Editing a nanobody against a bacterial dinitrogenase iron-molybdenum cofactor biosynthesis domain-containing protein

Target sequence: MKICVSAMGGSMEARVSERFGRAPYFVIVDSDDMGFVPVLNGAVSMQGGAGPEAVRQAAEHGAKVVLTGELGGNAKTAVEAAGITGVTGVSGAKTVREAVEEFLAKK

Starting nanobody, numbered sequentially rather than by an antibody scheme: EVQLVESGGGLVQPGRSLTLSCAASGSTLSGYTMGWYRQAPGKQRELVAAIDSVEPLSADSVKGRFTISRDNAKNSIYLQMNSLRPEDTALYYCARFGGSRDDEDYWGQGTQVTVSS

The predicted pose of the binder on its target:
């Protein structure tokens, strides 16, 4: 399945961004082979609607899960509407790889 | 105080190239994710390129034409813009993204690029 991680860089070794709608990157990880695709977050500079637009981009890439530190209320509503599982509380001290591996180990 | 100053904008003809520069003062850019945004009149700001410590990445709208680069020794980033089109007309400004914690993002004042015959 596809897992979208909000990130400060475009690789599995980048740090997690704790702010979903304001992260500069999403890293889309395929849990089957741990392959990944970096994506710029086009919504990062929006004055409003950044969270819902970020969710739309994650859905566009087939994400079923979002890993991040925080989801704002509008982003939380958007992930639910899109059928995406939002996992919050991921520390920015972790890499994308660590966050995905920890999520998969708890599944 | 972190300050970011863009330069290199101007009026250019379609199909030509332009290089923008962004110099930082008050703090290093080393170790920070950097980006270039643009804003055309009446439109939302758009992130067109970003660079972390590993690789540049350009947005789909400018992929193959715009490339961000960094020179940490000069505390600067650059945007190489090739094959310019009228729709690239905008105010271009650079940003330094805060870390994964509650660090502030910093933004420059911008440099105007106008692509017109």
């Amino acid at each position: 399945m596809k897992i979208c991680v909000s990130a400060m860089g475009g690789s599995m070794e980048a740090r997690v961004s704790e702010r979903f709608g304001r992260a500069p990157y999403f890293v889309i990880v395929d849990s089957d082979d741990m392959g990944f695709v970096p994506v710029l977050n086009g919504a990062v500079s929006m004055q409003g609607g950044a969270g819902p637009e970020a969710v739309r981009q994650a859905a566009e890439h087939g994400a079923k899960v979002v890993l991040t530190g925080e989801l704002g209320g509008n982003a939380k509503t958007a992930v639910e509407a899109a059928g995406i599982t939002g996992v919050t509380g991921v520390s920015g001290a972790k890499t994308v790889r660590e966050a995905v591996e920890e999520f998969l180990a708890k599944k | 105080e972190v300050q970011l100053v863009e330069s290199g904008g101007g009026l250019v003809q379609p199909g030509r190239s332009l290089t923008l520069s962004c110099a930082a003062s008050g703090s290093t850019l080393s170790g920070y994710t950097m980006g270039w945004y643009r804003q055309a009149p009446g439109k939302q700001r758009e992130l067109v390129a970003a660079i972390d410590s590993v690789e540049p990445l350009s947005a789909d709208s400018v992929k193959g034409r715009f490339t961000i680069s960094r020179d940490n020794a000069k505390n600067s980033i650059y945007l190489q813009m090739n094959s310019l089109r009228p729709e690239d007309t905008a105010l271009y400004y650079c940003a330094r993204f805060g870390g994964s914690r509650d660090d502030e993002d910093y933004w420059g004042q911008g440099t105007q690029v106008t692509v017109s015959s």

Every structure and every effect on binding described here is a computational prediction, not a measurement.

Problem: The starting design is the first baseline. What happens when G99I puts a branched side chain into the binder's CDR3 loop?

Solution: The edit is predicted to be harmful and is dropped. The glycine only grazes target M8, and isoleucine merely grazes M8 and R15. It probably costs the loop flexibility without finding any real packing in return.

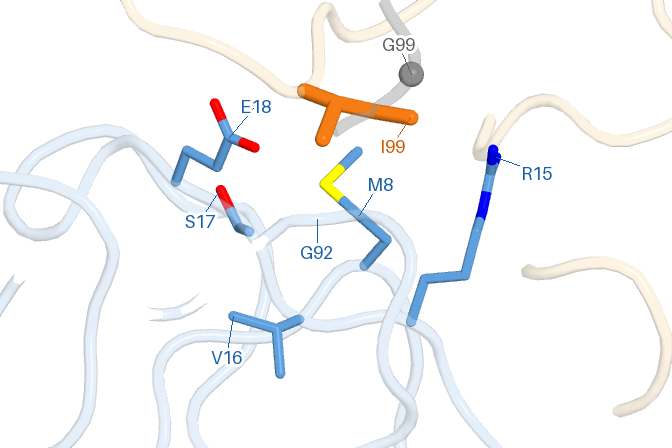
G99I, with the old residue in gray, the new one in orange and target residues, including M8, R15 and E18, in blue. In every panel, a dashed line is a polar contact in that particular model; some don't hold up in repeat predictions, and the text doesn't count them.

Problem: S58T adds one methyl group in CDR2. Does it matter?

Solution: It brings a large predicted loss, so serine stays. S58 makes only glancing contact with target L40, yet the threonine variant cannot be placed on the target with confidence. The contacts do not explain so large an effect.

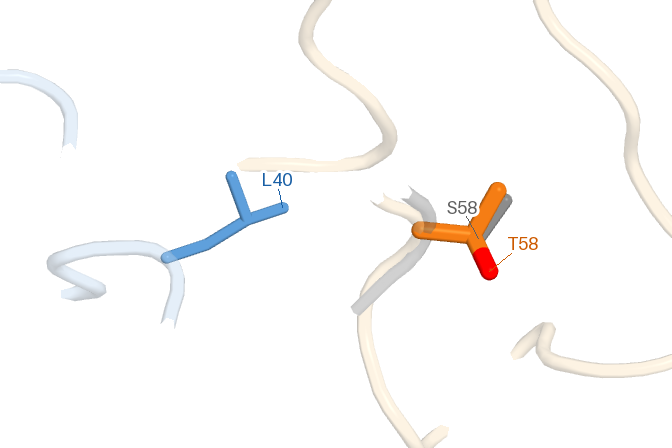
S58T overlaid on the baseline pose, beside target L40.

Problem: How does T33P, in CDR1, fare?

Solution: It is predicted to bind far more weakly and is discarded. T33 hydrogen-bonds to the backbone of target M8 and rests against P24, while the variant has no reliable pose. Proline lacks the hydroxyl and restricts the backbone, and either could be responsible.

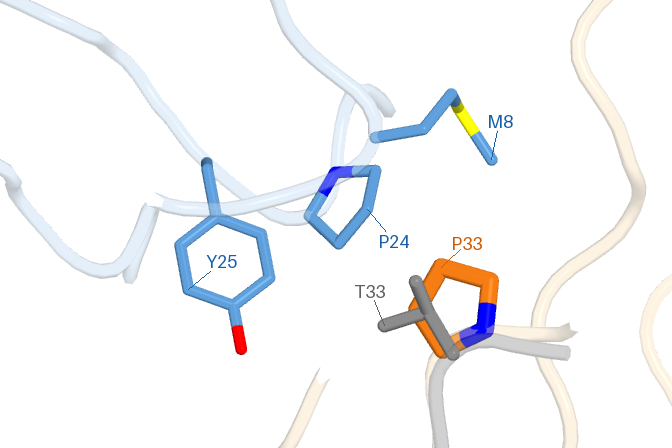
T33P with target M8, P24 and Y25.

Problem: What does proline do in CDR3, as S100P?

Solution: The variant underperforms badly in silico and is set aside. S100 only brushes target E18, but with proline no convincing complex emerges. With so little direct contact to lose, a change in loop shape is the likelier cause.

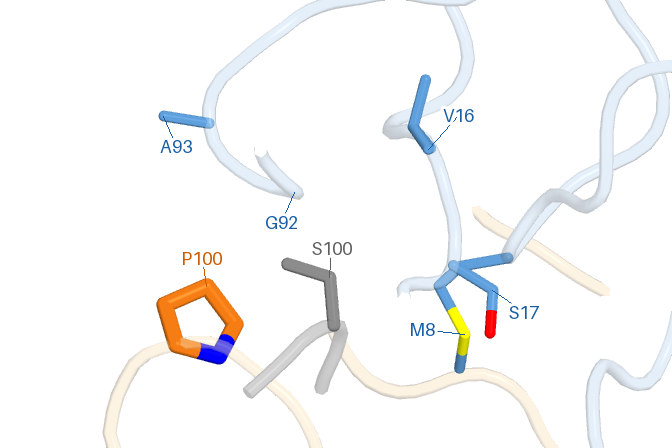
S100P overlaid on the baseline pose, near target M8, V16 and S17.

Problem: G98T replaces a CDR3 glycine with a small polar residue. What follows?

Solution: The edit is predicted to be helpful and joins the baseline. G98 hardly reaches target M8, whereas T98 makes a backbone hydrogen bond to target R19. Binder R101 also gains a backbone hydrogen bond to target E18. Since both bonds use the binder's main chain, threonine may work by settling the loop into a suitable shape.

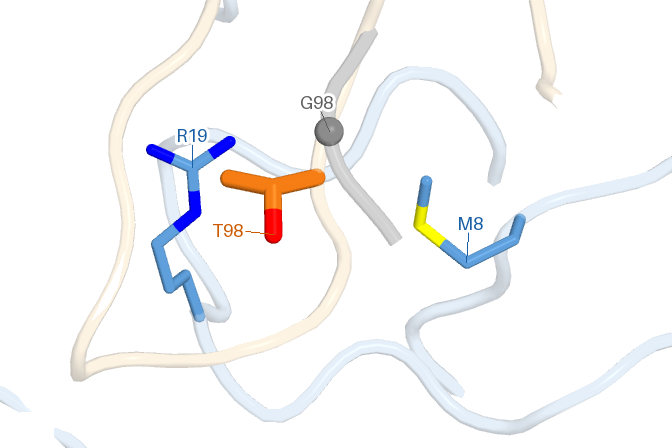
G98T with target M8 and R19.

Problem: What comes of removing a negative charge from CDR3 with D105Q?

Solution: This step is a predicted loss, and aspartate remains. D105 forms a salt bridge with target R19, while glutamine finds no lasting partner. The backbone bonds from binder T98 to target R19 and from binder R101 to target E18 also vanish, suggesting that the charge pair helps anchor the loop.

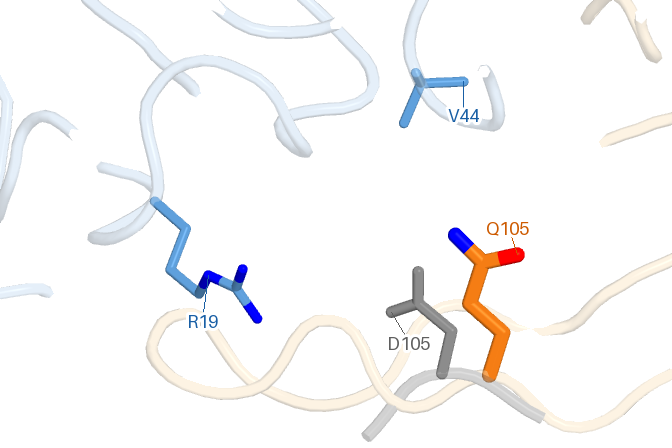
D105Q with target R19 and V44.

Problem: R101N trades a long, positive CDR3 side chain for a short, neutral one. How does it compare?

Solution: It is predicted to be very harmful and is not kept. Besides its backbone bond to target E18, R101 lies against target E70 and forms a salt bridge with it. The variant has no dependable pose, plausibly because asparagine lacks both the reach and the charge.

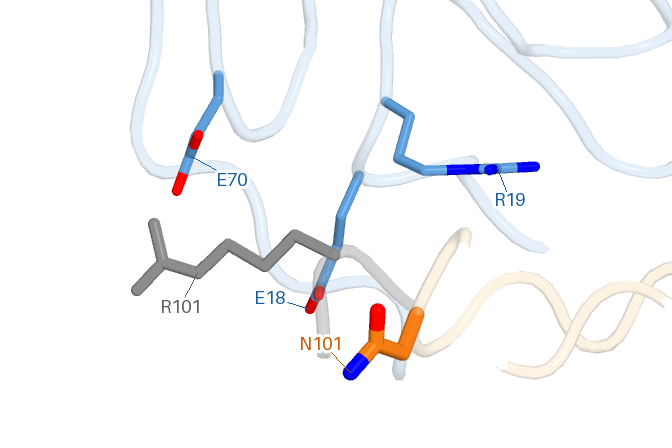
R101N overlaid on the baseline pose, with target E18, R19 and E70.

Problem: What is the effect of adding a positive charge to CDR3 with S100K?

Solution: The edit is predicted to be harmless but no real improvement, so the baseline keeps serine. Both residues only skim target E18 and R19. Lysine forms no salt bridge with E18: a nearby opposite charge does not guarantee a pairing.

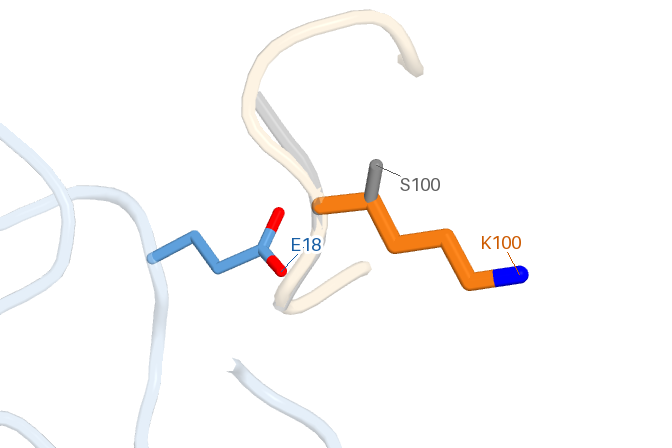
S100K beside target E18.

Problem: F97L swaps an aromatic ring in CDR3 for a smaller hydrophobic group. What happens?

Solution: The variant is predicted to bind more tightly, and the baseline now carries G98T and F97L. Leucine sits against target P24 as phenylalanine does, although binder T33 loses its packing with P24 and binder Y37 with target S45. Leucine may fit the space more comfortably, but the contacts alone do not account for the gain.

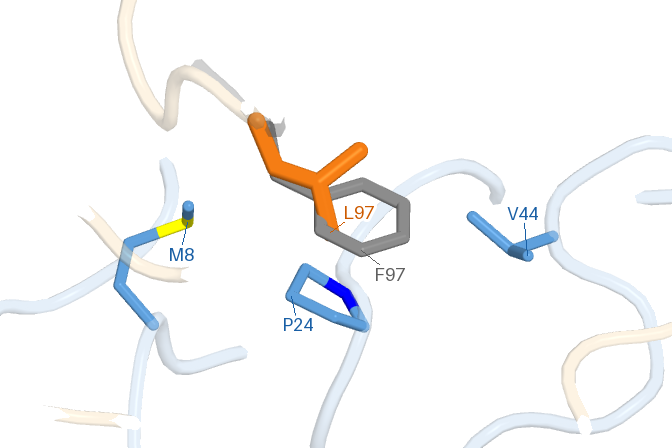
F97L with target M8, P24 and V44.

Problem: With leucine at 97, what does restoring the neighboring glycine through T98G do?

Solution: It causes a large predicted loss, so threonine is retained. The backbone bond to target R19 survives, but binder R101 loses its backbone bond to target E18. This supports the idea that threonine organizes the loop beyond its own position.

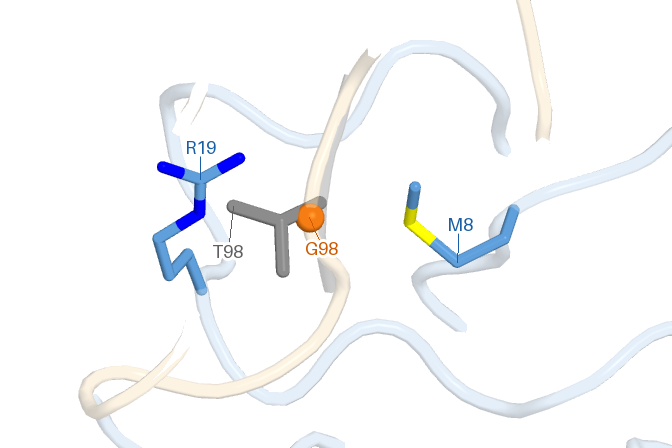
T98G with target M8 and R19.

Problem: How does R101N fare now that the baseline includes F97L?

Solution: It again underperforms severely in silico and is dropped. Arginine offers the same backbone bond to target E18 and the same packing and salt bridge with E70, and asparagine again leaves the binder's placement uncertain. The preference for arginine holds with either residue at 97.

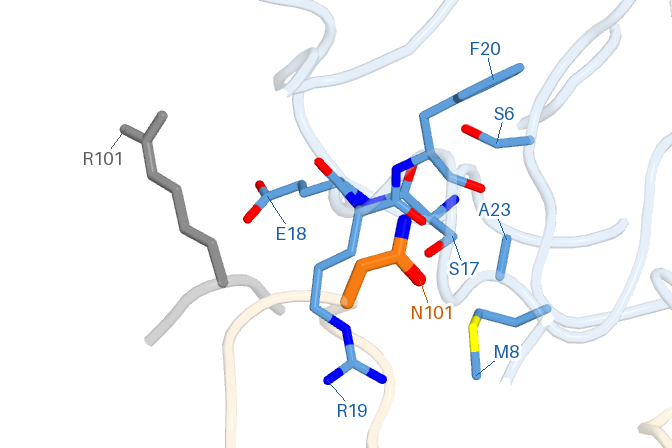
R101N overlaid on the baseline pose, near target S17, E18 and R19.

Problem: D105W puts a large aromatic residue in CDR3. What is the result?

Solution: The variant is predicted to bind more weakly, and D105 stays. In this baseline, aspartate forms salt bridges with both R19 and R22 of the target, whereas tryptophan only leans on R22. Binder T98 also loses its bond to R19, and binder R101 its packing with target E70. Bulk seems a poor substitute for charge here.

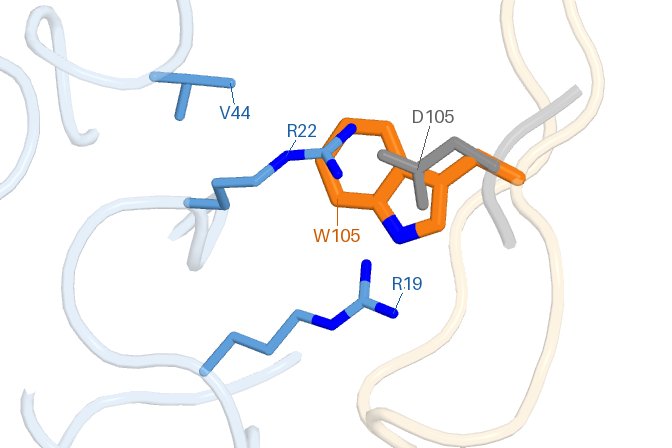
D105W with target R19, R22 and V44.

Problem: In CDR2, what happens with the small, polar replacement D52T?

Solution: The predicted loss is large, and the edit is rejected. D52 nestles against target G9 and hydrogen-bonds to the backbone of G10, while the variant finds no trustworthy pose. Threonine can also hydrogen-bond, but its branched shape may not put an oxygen in the same place.

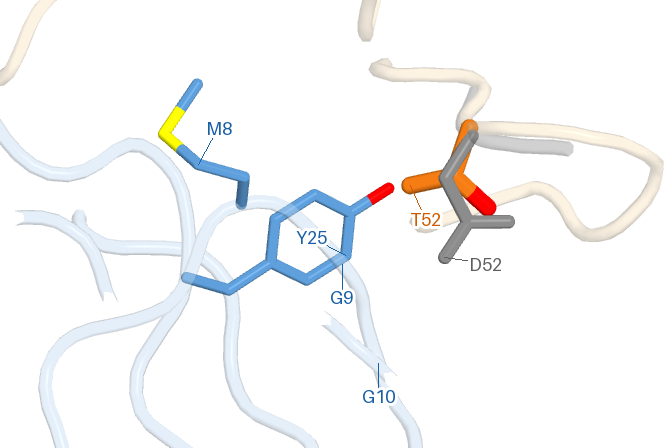
D52T overlaid on the baseline pose, with target G9 and G10.

Problem: How does the hydrophobic alternative D52L compare with the baseline?

Solution: It too is predicted to be very harmful, leaving aspartate in place. No reliable complex is modelled. Leucine resembles aspartate in outline and might cover target G9, but its side chain cannot bond to G10. Together, these two steps suggest that both shape and polarity matter.

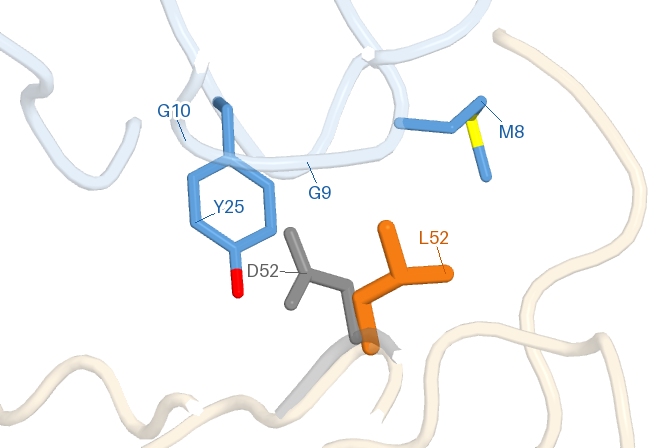
D52L overlaid on the baseline pose, with target G9, G10 and Y25.

Problem: What does L97P do near the start of CDR3?

Solution: The variant is predicted to bind far more weakly, so leucine is kept. L97 presses against target P24, but the proline variant cannot be confidently positioned. Phenylalanine and leucine both reach P24, whereas proline may fall short or distort the base of the loop.

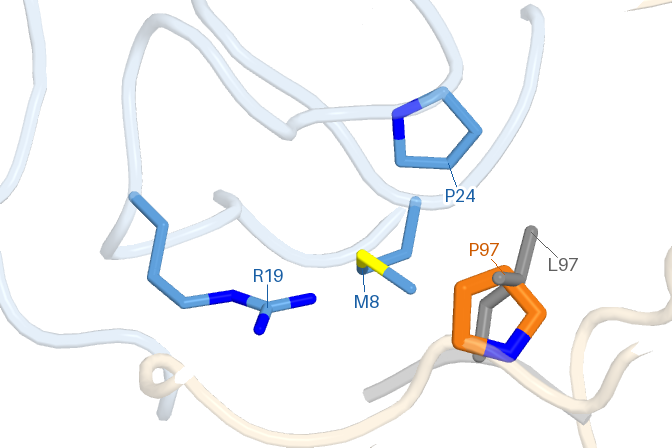
L97P overlaid on the baseline pose, with target M8, R19 and P24.

Problem: G99W replaces the smallest residue with the largest in CDR3. How does it fare?

Solution: It greatly underperforms in silico and is discarded. In this baseline, G99 shares a main-chain hydrogen bond with the backbone of target E18. Tryptophan instead lies against target R19 and E70, and the binder shifts on the target. Taken with G99I, this suggests that bulk here keeps the loop from its preferred seating.

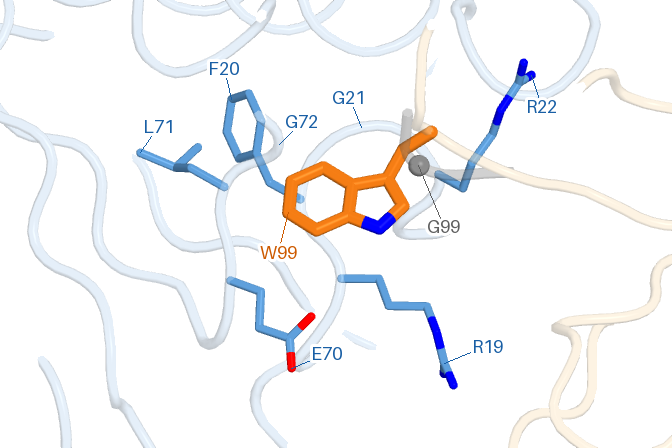
G99W with the old binder laid onto the new pose, near target R19, R22 and E70.

Problem: What follows when L57W enlarges a hydrophobic side chain in CDR2?

Solution: The edit is predicted to be very harmful and is not adopted. L57 fits against target Y25, P38, V39 and L40, a largely hydrophobic patch on the target's strands. With tryptophan the pose is uncertain, probably because its rigid rings crowd a site that leucine already fills.

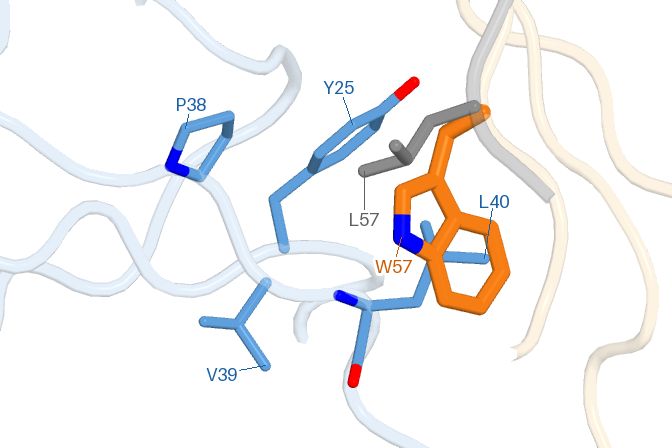
L57W overlaid on the baseline pose, with target Y25, P38, V39 and L40.

Problem: S58R brings a long, charged side chain into CDR2. What is its effect?

Solution: It gives a large predicted loss, and the baseline stands. Serine is only lightly in touch with target L40, and the arginine variant has no credible placement. The contacts offer no clear reason, though S58T and S58R together hint that this position needs to stay small.

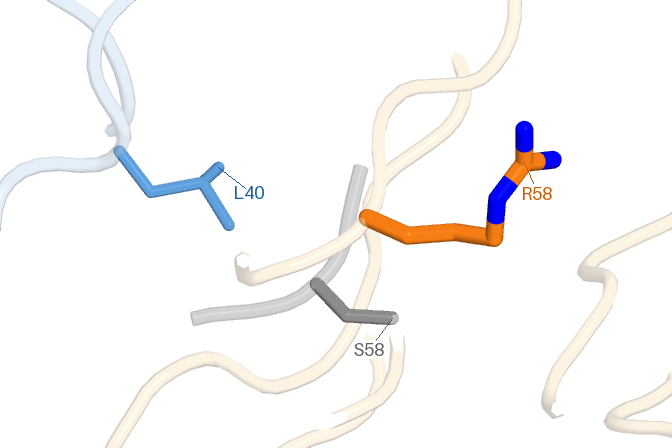
S58R beside target L40.

Problem: T98I keeps a branched side chain in CDR3 but makes it larger and nonpolar. What happens?

Solution: The variant is predicted to bind much more weakly, so T98 remains. Isoleucine preserves the backbone bond to target R19, but binder R101 loses its bond to target E18, and binder framework residue Q44 loses its packing with target M46. Branching alone appears insufficient, and threonine's hydroxyl or smaller size may be what suits the loop.

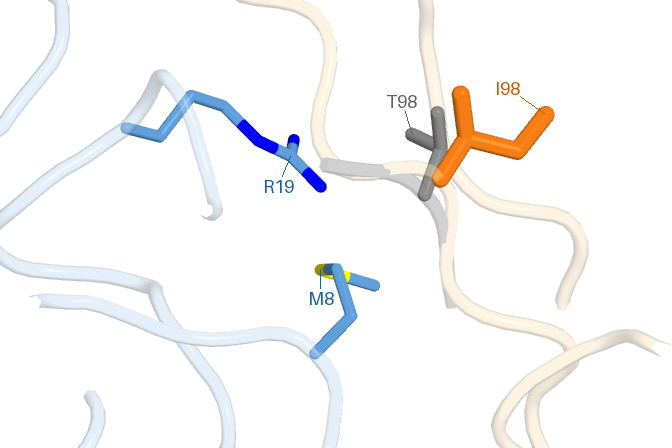
T98I with target M8 and R19.

The best design overall carries F97L and G98T. It far outperforms the starting nanobody in silico, and its interface is predicted with moderate confidence.

Final sequence: EVQLVESGGGLVQPGRSLTLSCAASGSTLSGYTMGWYRQAPGKQRELVAAIDSVEPLSADSVKGRFTISRDNAKNSIYLQMNSLRPEDTALYYCARLTGSRDDEDYWGQGTQVTVSS

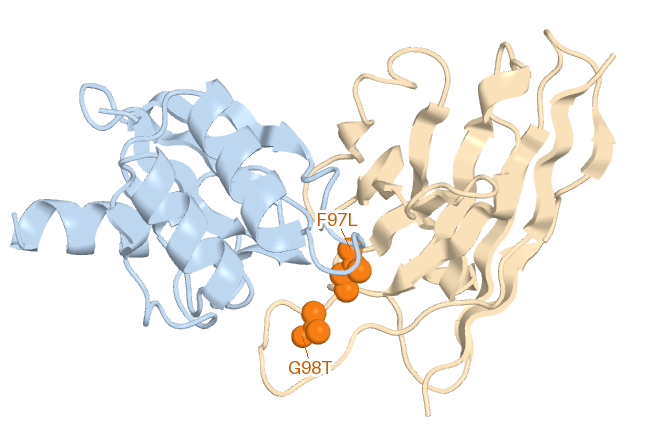
The final complex, with the target in pale blue, the binder in pale orange and the side chains from F97L and G98T as orange spheres.

Against this target, the predictions favor a CDR3 that combines backbone hydrogen bonds with complementary charges. The main chain of binder T98, G99 and R101 engages target E18 and R19. Binder R101 pairs with target E70, and binder D105 with target R19 and R22. The preferred loop has leucine at 97 against target P24, threonine at 98 and glycine at 99. Position 100 accepts serine or lysine, but not proline.

Outside CDR3, the predictions favor keeping binder T33 and D52, short polar residues that bond to the target backbone at M8 and G10, along with a medium-sized hydrophobic residue at 57 and serine at 58. Binder Y37, Q44, R45, L47 and A50 add packing across target P24, Y25, L40 and V44 to M46, though no step tests them. The edits to avoid, by these predictions, are proline at 33, 97 or 100, extra bulk at 57, 58 or 99, and neutral replacements for the charged residues at 52, 101 and 105.